User: The target is an adhesin from Actinomycetes, with this sequence: MLTLTENAQTAVETLTTRAGLPEEGGLRIAEQDSGGFELALVAEPAPGDDVVAQGAARVYVDQRTSQSLTDQQLDVEPSGTGTAFTLTRQ

The starting binder is a nanobody, numbered sequentially along its chain: QVQLQESGGGLVQPGGSLRLSCAASGFTPGIKTSYWVRQAPEKGLEWVSTIIHENDETYYKDSVKGRFTVSRDNAKNTLYLQMNSLKPEDAAQYYCATFIFQGLYIEFYRGQGTQVTVSS

In silico complex, binder last:
Amino acid sequence: MLTLTENAQTAVETLTTRAGLPEEGGLRIAEQDSGGFELALVAEPAPGDDVVAQGAARVYVDQRTSQSLTDQQLDVEPSGTGTAFTLTRQ
Amino acid sequence: QVQLQESGGGLVQPGGSLRLSCAASGFTPGIKTSYWVRQAPEKGLEWVSTIIHENDETYYKDSVKGRFTVSRDNAKNTLYLQMNSLKPEDAAQYYCATFIFQGLYIEFYRGQGTQVTVSS
Repeated sequence: MLTLTENAQTAVETLTTRAGLPEEGGLRIAEQDSGGFELALVAEPAPGDDVVAQGAARVYVDQRTSQSLTDQQLDVEPSGTGTAFTLTRQ
Repeated sequence: QVQLQESGGGLVQPGGSLRLSCAASGFTPGIKTSYWVRQAPEKGLEWVSTIIHENDETYYKDSVKGRFTVSRDNAKNTLYLQMNSLKPEDAAQYYCATFIFQGLYIEFYRGQGTQVTVSS
């Protein structure tokens, strides 16, 4: 199952707070057909999403993408005006 | 880069209506989700509404459901917030905002806002 670093937890909490999302709001990760991943901020999980909860951070992953993210860790790298997430094998 | 500019605020009586607009320019194809947020002097930033660009799916804060409607005109790169049955507690600086998502990279953009005042 996907895990979050403390930096990623803080980044997700910050993003959801900036968006003003409700308590169930979170970061959704979806695998693209091209093999990469795409992020979105959502107000709630989609039906059947796997939920990664750490503190107030919520990360939602559909079941297909969840298989691709087994044993991955979501982290964040310093960035100027934006947020750059990374995924690494543990 | 994305530039966002809100307009349409003003003074209105309780029960009145206003329509806010948010014109987007710059790298608008990267905009996939748009938000209306507001800030009153004694409160922090408060989410009001969200629209998903892919399917025009909309979400609202409970206190504004049935009164506010978010919409888009894709041809004009413009986001709207129709506000009906306005109450004193709706008075705030209203901002449109977006996150640009590019793979695992996210940037936040927000306009300068437009003031909505509700008074008798």

All structures and binding outcomes here are computed predictions, not measurements.

The first design changes E to Y at position 107 in CDR3, where the glutamate hydrogen-bonds to target T81. Is the binder predicted to become less sticky?

Advisor: Yes, less sticky, so the start remains the incumbent. No reliable pose emerges, leaving loss of that hydrogen bond only a possible cause.

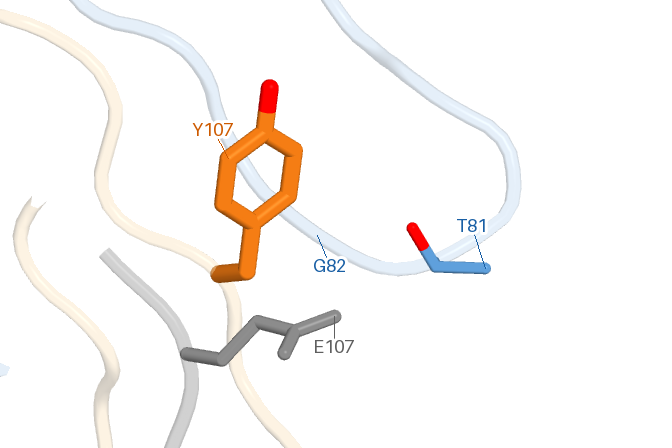
E to Y at position 107 beside target T81 and G82, with the old side chain gray, the new orange and target residues blue. Each close-up shows one of several predicted models, with close polar atoms joined by dashes; the text goes by what most predictions agree on, which may be fewer bonds.

User: Binder G103 grazes target F37, E38 and L39, while I106 contacts target L15, L39 and F85 and bonds to T83's backbone. If I introduce G to W at position 103 and I to Y at position 106, does predicted binding go down?

Advisor: Yes, it drops. The binder's placement is uncertain, and neither mutation can be blamed separately.

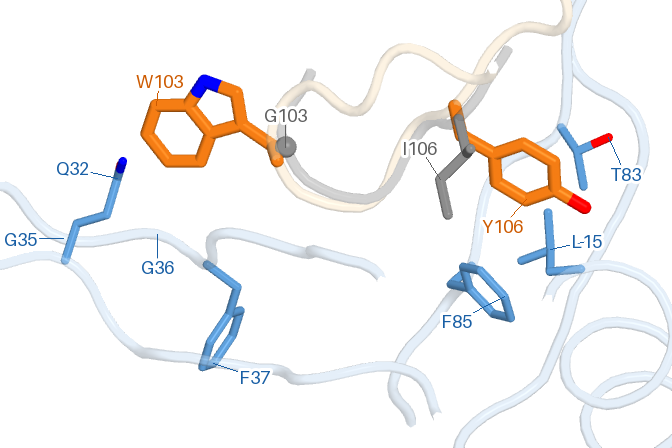
G to W at position 103 and I to Y at position 106, with target L15, F37, T83 and F85.

User: In CDR3, F99 rests against target L15, A19 and L41. True or false: F to W at position 99, with I to Y at position 106 again, is predicted to outperform the incumbent.

Advisor: True, by a wide margin, and both mutations carry forward. W99 meets target L15 and R18. Y106 lies against target L15, T83 and F85, keeping the backbone bond. The larger rings may fill the space between helix and strand better, though their separate contributions are unknown.

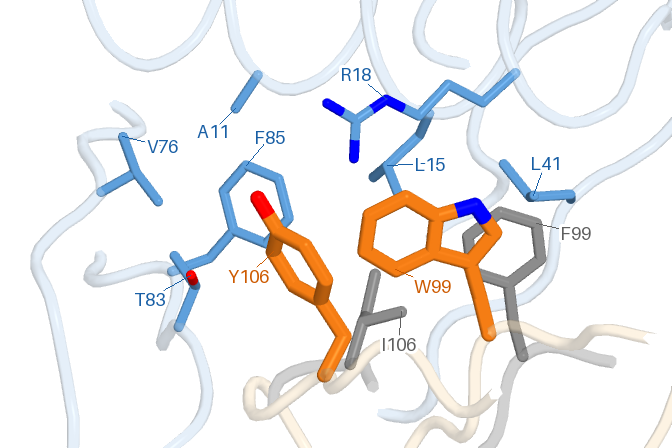
F to W at position 99 and I to Y at position 106, with target L15, R18, T83 and F85.

User: In CDR2, I52 brushes target L21 and A43. With I to E at position 52, is the modelled binder less sticky?

Advisor: Yes, much less. E52 only skims target V42. A charge is probably costly beside this nonpolar patch.

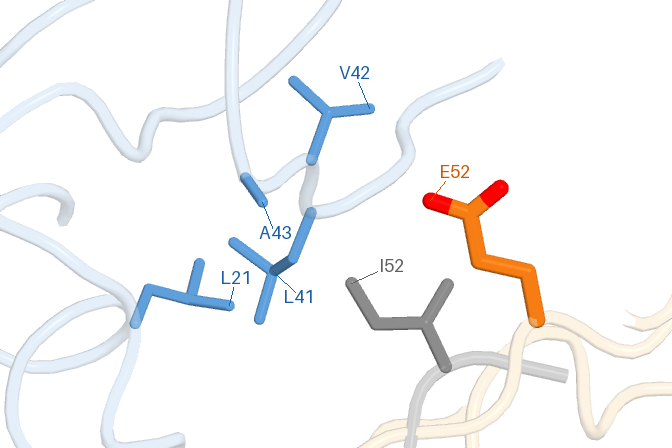
I to E at position 52, with target L21, L41, V42 and A43.

User: Binder E107 now lies against target T81 and G82, still bonding to T81. If I introduce E to Q at position 107 and I to V at position 52, does predicted binding go down?

Advisor: Yes, it drops. Q107 keeps those contacts, while V52 has no lasting hold on the target. Either the lost charge or the shorter side chain could be responsible.

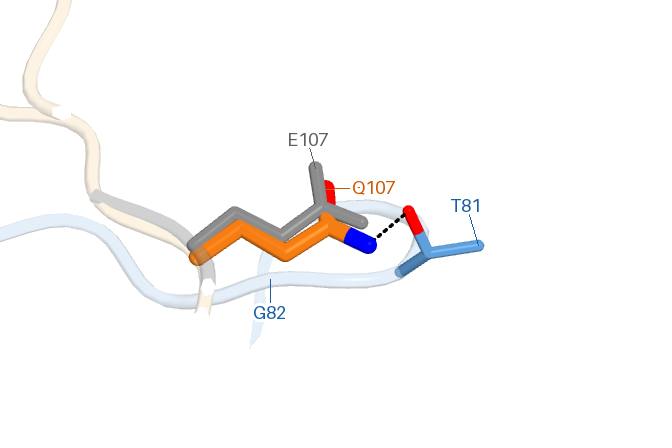
E to Q at position 107, with target T81 and G82.

User: Binder Y105 covers target S79, G82 and T83 and hydrogen-bonds to G82's backbone. True or false: Y to S at position 105 with G to M at position 103 is expected to beat the incumbent.

Advisor: False, it falls far short, with no dependable pose. Removing the ring or crowding the glycine site might explain it.

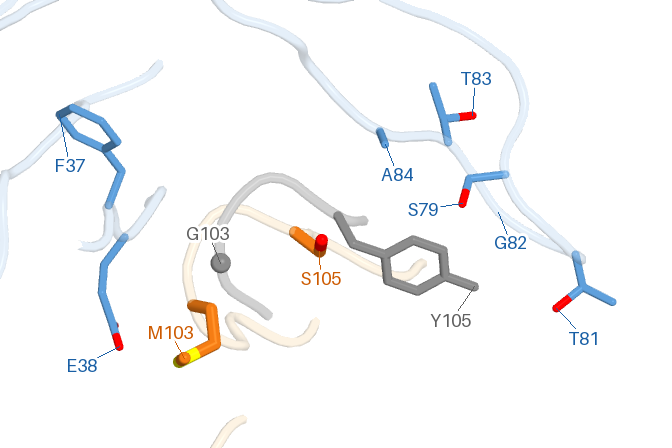
Y to S at position 105 and G to M at position 103, laid onto the incumbent's pose, with target F37, E38, S79 and G82.

User: With G to R at position 103, beside target E38, and E to S at position 107, beside target T81, is the binder predicted to be less sticky?

Advisor: Yes, much less, and it cannot be placed reliably. Every design replacing G103 so far shares that problem, suggesting little room there, although none isolates the mutation.

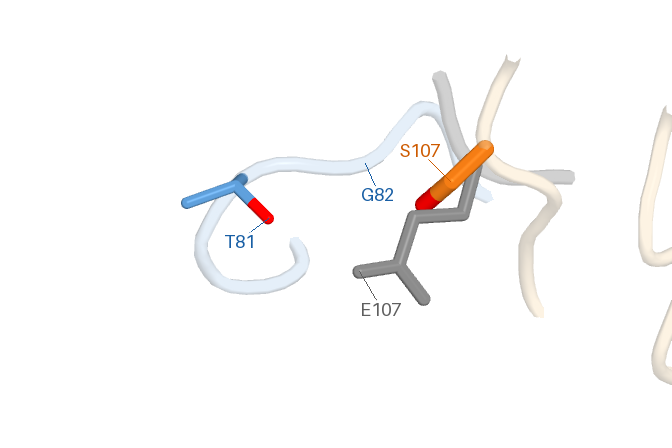
E to S at position 107, with target T81 and G82.

User: Y59 in CDR2 contacts target P22 and A43, and binder Y106 spans target L15, T83 and F85. If I introduce Y to R at position 59 and Y to V at position 106, does computed binding go down?

Advisor: Yes, sharply. R59 retains only P22, and V106 only T83, including the backbone bond. Both give up nonpolar contact, which probably contributes.

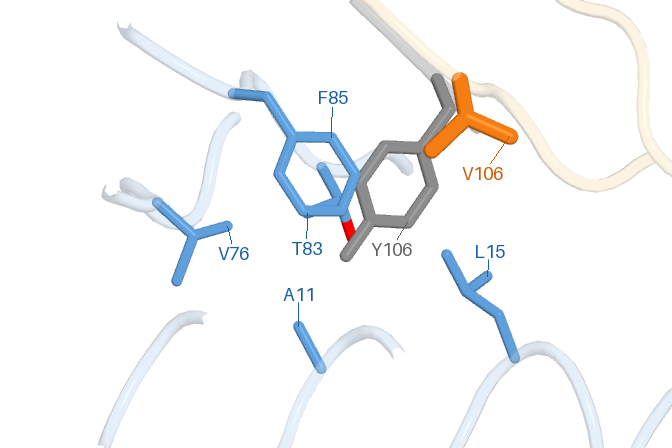
Y to V at position 106, with target L15, T83 and F85.

User: Binder F101 sits among target L15, L27, L39 and L41, and Y105 bonds to target G82. True or false: F to I at position 101 with Y to F at position 105 is predicted to outperform the incumbent.

Advisor: False, it does far worse. I101 reaches only L39, F105 keeps its packing but loses the hydrogen bond, and binder Y35 leaves target A19. Either mutation could account for the decline.

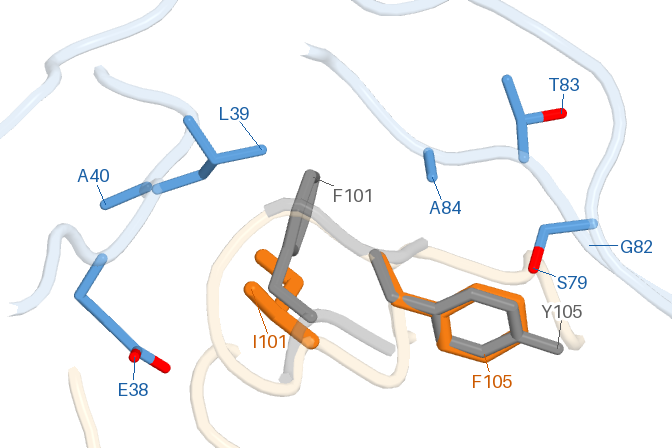
F to I at position 101 and Y to F at position 105, with target L39, S79, G82 and T83.

User: T33 in CDR1 lightly touches target L41. With T to V at position 33, is the modelled binder less sticky?

Advisor: No, it is predicted to be stickier and becomes the incumbent. V33 brushes target A19 and L41. Contact stays light, but trading a hydroxyl for a methyl plausibly suits these nonpolar neighbours.

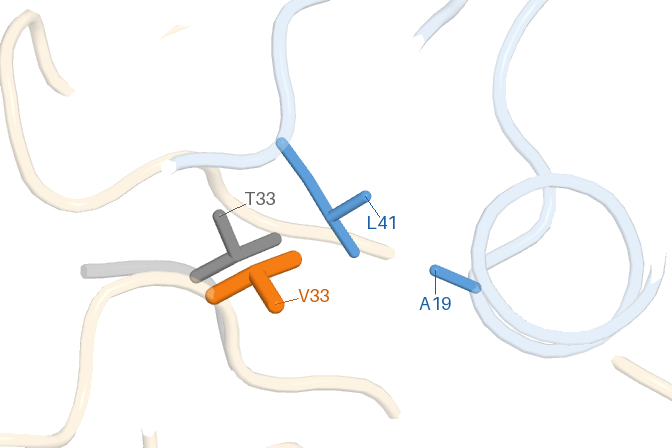
T to V at position 33, with target A19 and L41.

User: If I introduce Y to L at position 106, replacing the ring against target L15, T83 and F85, does predicted binding go down?

Advisor: Yes, steeply. L106 keeps the same partners and backbone bond. Binder F101 loses target L15, but G103 gains a backbone bond to target L39, so the contacts explain little. Tyrosine may fill the site more fully.

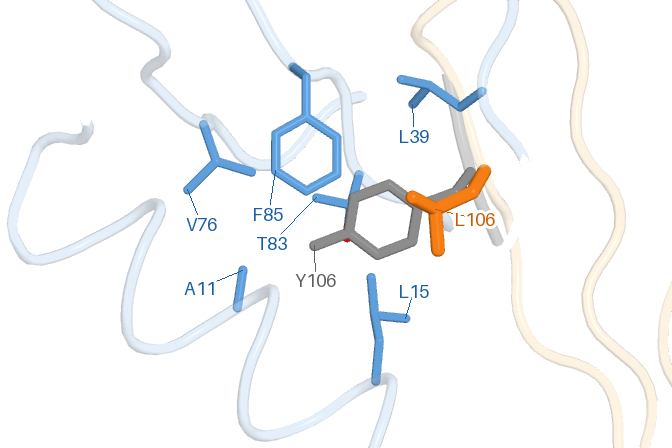
Y to L at position 106, with target L15, L39, T83 and F85.

User: Binder W99 contacts target T14, L15 and R18, and F101 contacts target L15, L39 and L41. True or false: W to I at position 99 with F to I at position 101 is expected to beat the incumbent.

Advisor: True, by a lot, making this the new incumbent. I99 holds L15, and I101 holds L39 and L41. Binder F108 now reaches target T14 and L15, and G103 bonds to target L39's backbone. Smaller side chains may let CDR3 settle closer. I101 also appears in a much poorer design, so its value may depend on its neighbours.

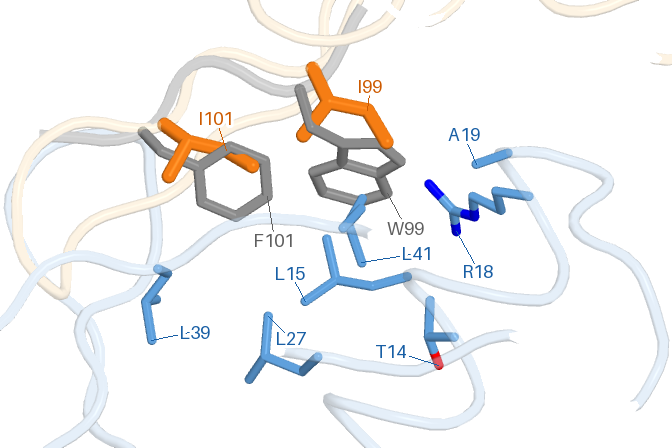
W to I at position 99 and F to I at position 101, with target T14, L15, R18, L39 and L41.

User: Y35 in CDR1 leans on target R18, and binder Y105 on target S79 and G82. With Y to E at position 35 and Y to S at position 105, is the binder predicted to be less sticky?

Advisor: Yes, much less. E35 hardly reaches R18 and forms no salt bridge. S105 touches target A84 but loses the G82 bond. Short polar side chains probably cannot replace the rings' broad surfaces.

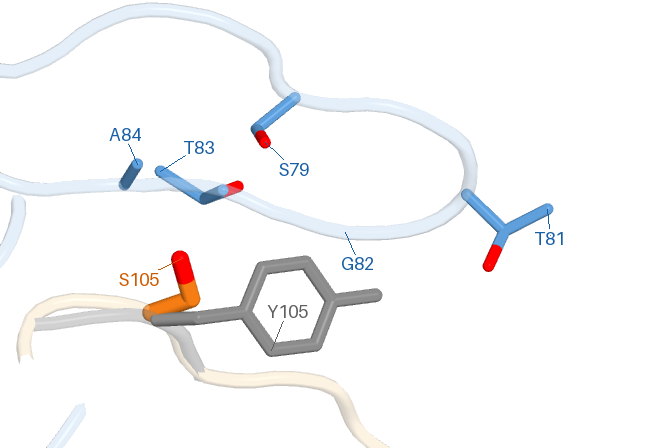
Y to S at position 105, with target S79, G82 and A84.

User: T50 in CDR2 hydrogen-bonds to target A19's backbone. Binder L104 nestles against target F37, L39 and F85, pairing backbones with F85. If I introduce T to Y at position 50 and L to I at position 104, does computed binding go down?

Advisor: Yes, greatly, and the binder shifts. Y50 meets target V42 and bonds to A43's backbone, while I104 contacts only target A84. Tyrosine's bulk or isoleucine's branching near the backbone may disrupt the original fit.

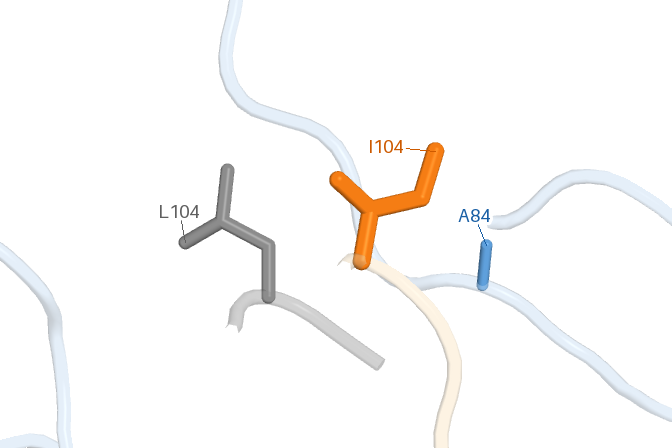
L to I at position 104 beside target A84, with the incumbent laid onto the variant's pose.

User: Binder I52 grazes target L21 and L41, and G103's backbone bonds to target E38 and L39. True or false: I to G at position 52 with G to E at position 103 is predicted to outperform the incumbent.

Advisor: False, it does far worse and has no trustworthy pose. Glutamate might crowd the strand or repel E38, while glycine at 52 removes nonpolar surface.

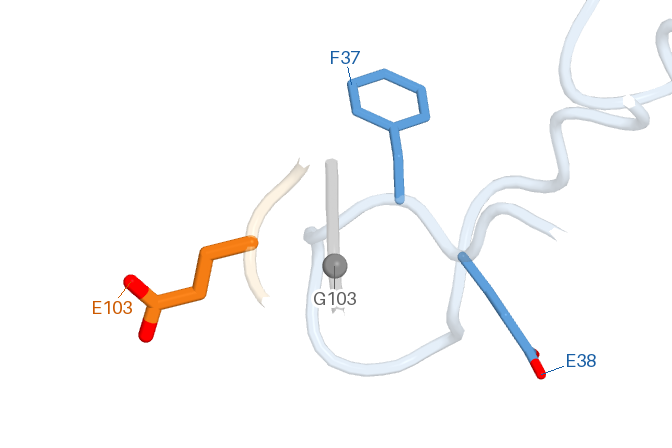
G to E at position 103, with target F37 and E38.

User: With G to Y at position 103, beside target L39, and Y to N at position 106, against target L15 and F85, is the modelled binder less sticky?

Advisor: Yes, much less. Its placement is unresolved, but I suspect crowding at 103, a small polar residue in a greasy site at 106, or both.

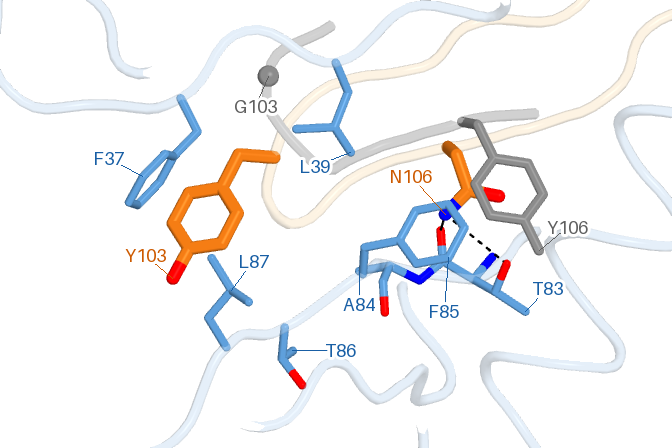
G to Y at position 103 and Y to N at position 106, with target F37, L39, T83 and F85.

User: If I introduce only Y to R at position 106, in that same site, does predicted binding go down?

Advisor: Yes, sharply. R106 keeps tyrosine's partners and adds a hydrogen bond to target T83, but binder G103, L104 and F108 lose target E38, F37 and T14, respectively. Placing a charge beside target L15 and F85 likely costs more than the bond repays.

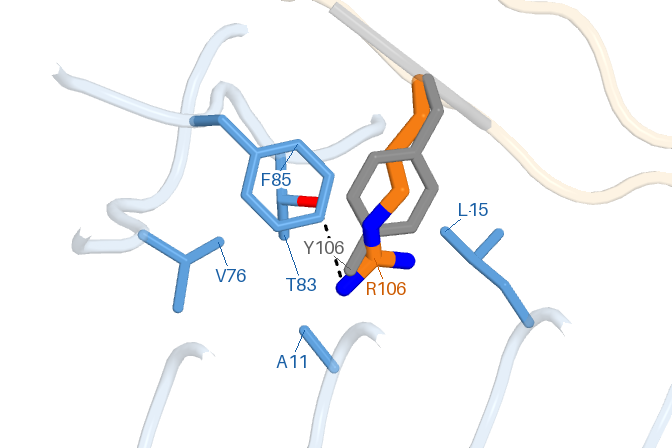
Y to R at position 106, with target L15, T83 and F85.

User: True or false: Y to W at position 35, against target R18, with Y to M at position 106, against target L15, T83 and F85, is expected to beat the incumbent.

Advisor: False, it falls far behind. W35 adds target A19 and a bond to R18's backbone. M106 turns from F85 toward target L27 and L39, while binder I99 loses target L15 and I101 loses target L41. Flexible methionine may unsettle this cluster, though tryptophan could share the blame.

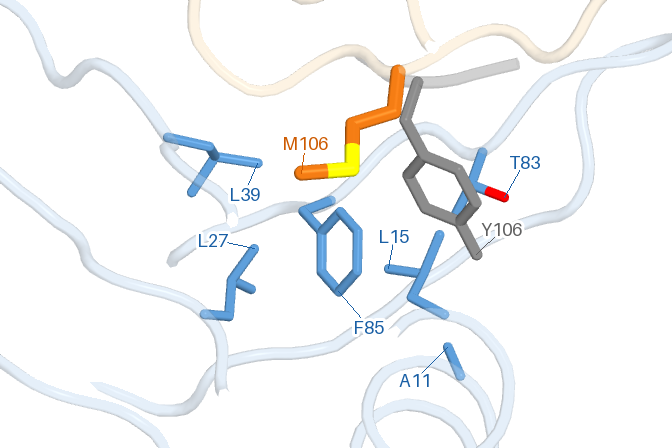
Y to M at position 106, with target L15, L27, L39 and F85.

User: E57 in CDR2 has no consistent target contact, and Q102 in CDR3 skims target E38. With E to R at position 57 and Q to D at position 102, is the binder predicted to be less sticky?

Advisor: No, about equally sticky, so the incumbent stays. R57 forms a salt bridge with target E44, and D102 still skims E38. The bridge may be too exposed to help, or repulsion between D102 and E38 may offset it.

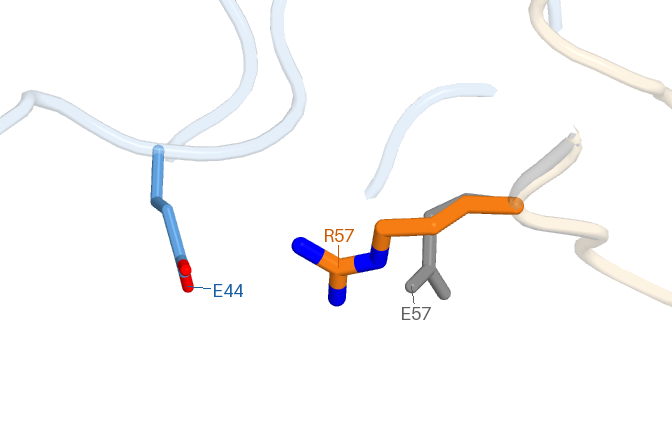
E to R at position 57, with target E44.

User: Which design is best overall, and what does this target want?

Advisor: The best carries V33, I99, I101 and Y106. It has a confidently modelled interface and is predicted to bind far better than the start: QVQLQESGGGLVQPGGSLRLSCAASGFTPGIKVSYWVRQAPEKGLEWVSTIIHENDETYYKDSVKGRFTVSRDNAKNTLYLQMNSLKPEDAAQYYCATIIIQGLYYEFYRGQGTQVTVSS

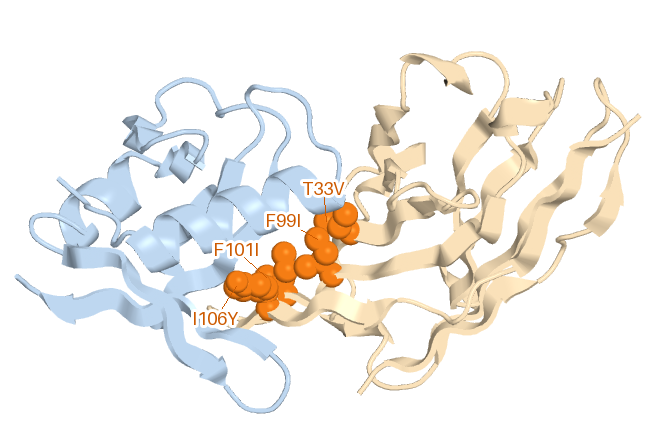
The final complex, with the target pale blue, the binder pale orange and side chains that differ from the start as orange spheres.

The predictions favor a largely hydrophobic CDR3 whose backbone bonds to the target's strands, pairing binder G103, L104 and Y106 with target L39, F85 and T83. Isoleucines at 99 and 101 together suit target L15, L39 and L41, with binder F108 against the helix. Tyrosine at 106 clearly beats leucine and arginine. Binder Y105 and E107 supply hydrogen bonds at target G82 and T81.

Outside CDR3, the predictions favor nonpolar V33 and I52, small T50, and aromatic Y35, W47 and Y59, though W47 is never varied and several preferences rest on paired mutations. They argue against any side chain at 103, a negative charge at 52, a positive one at 106, and trimming the interface tyrosines. An extra hydrogen bond or salt bridge does not by itself promise better predicted binding.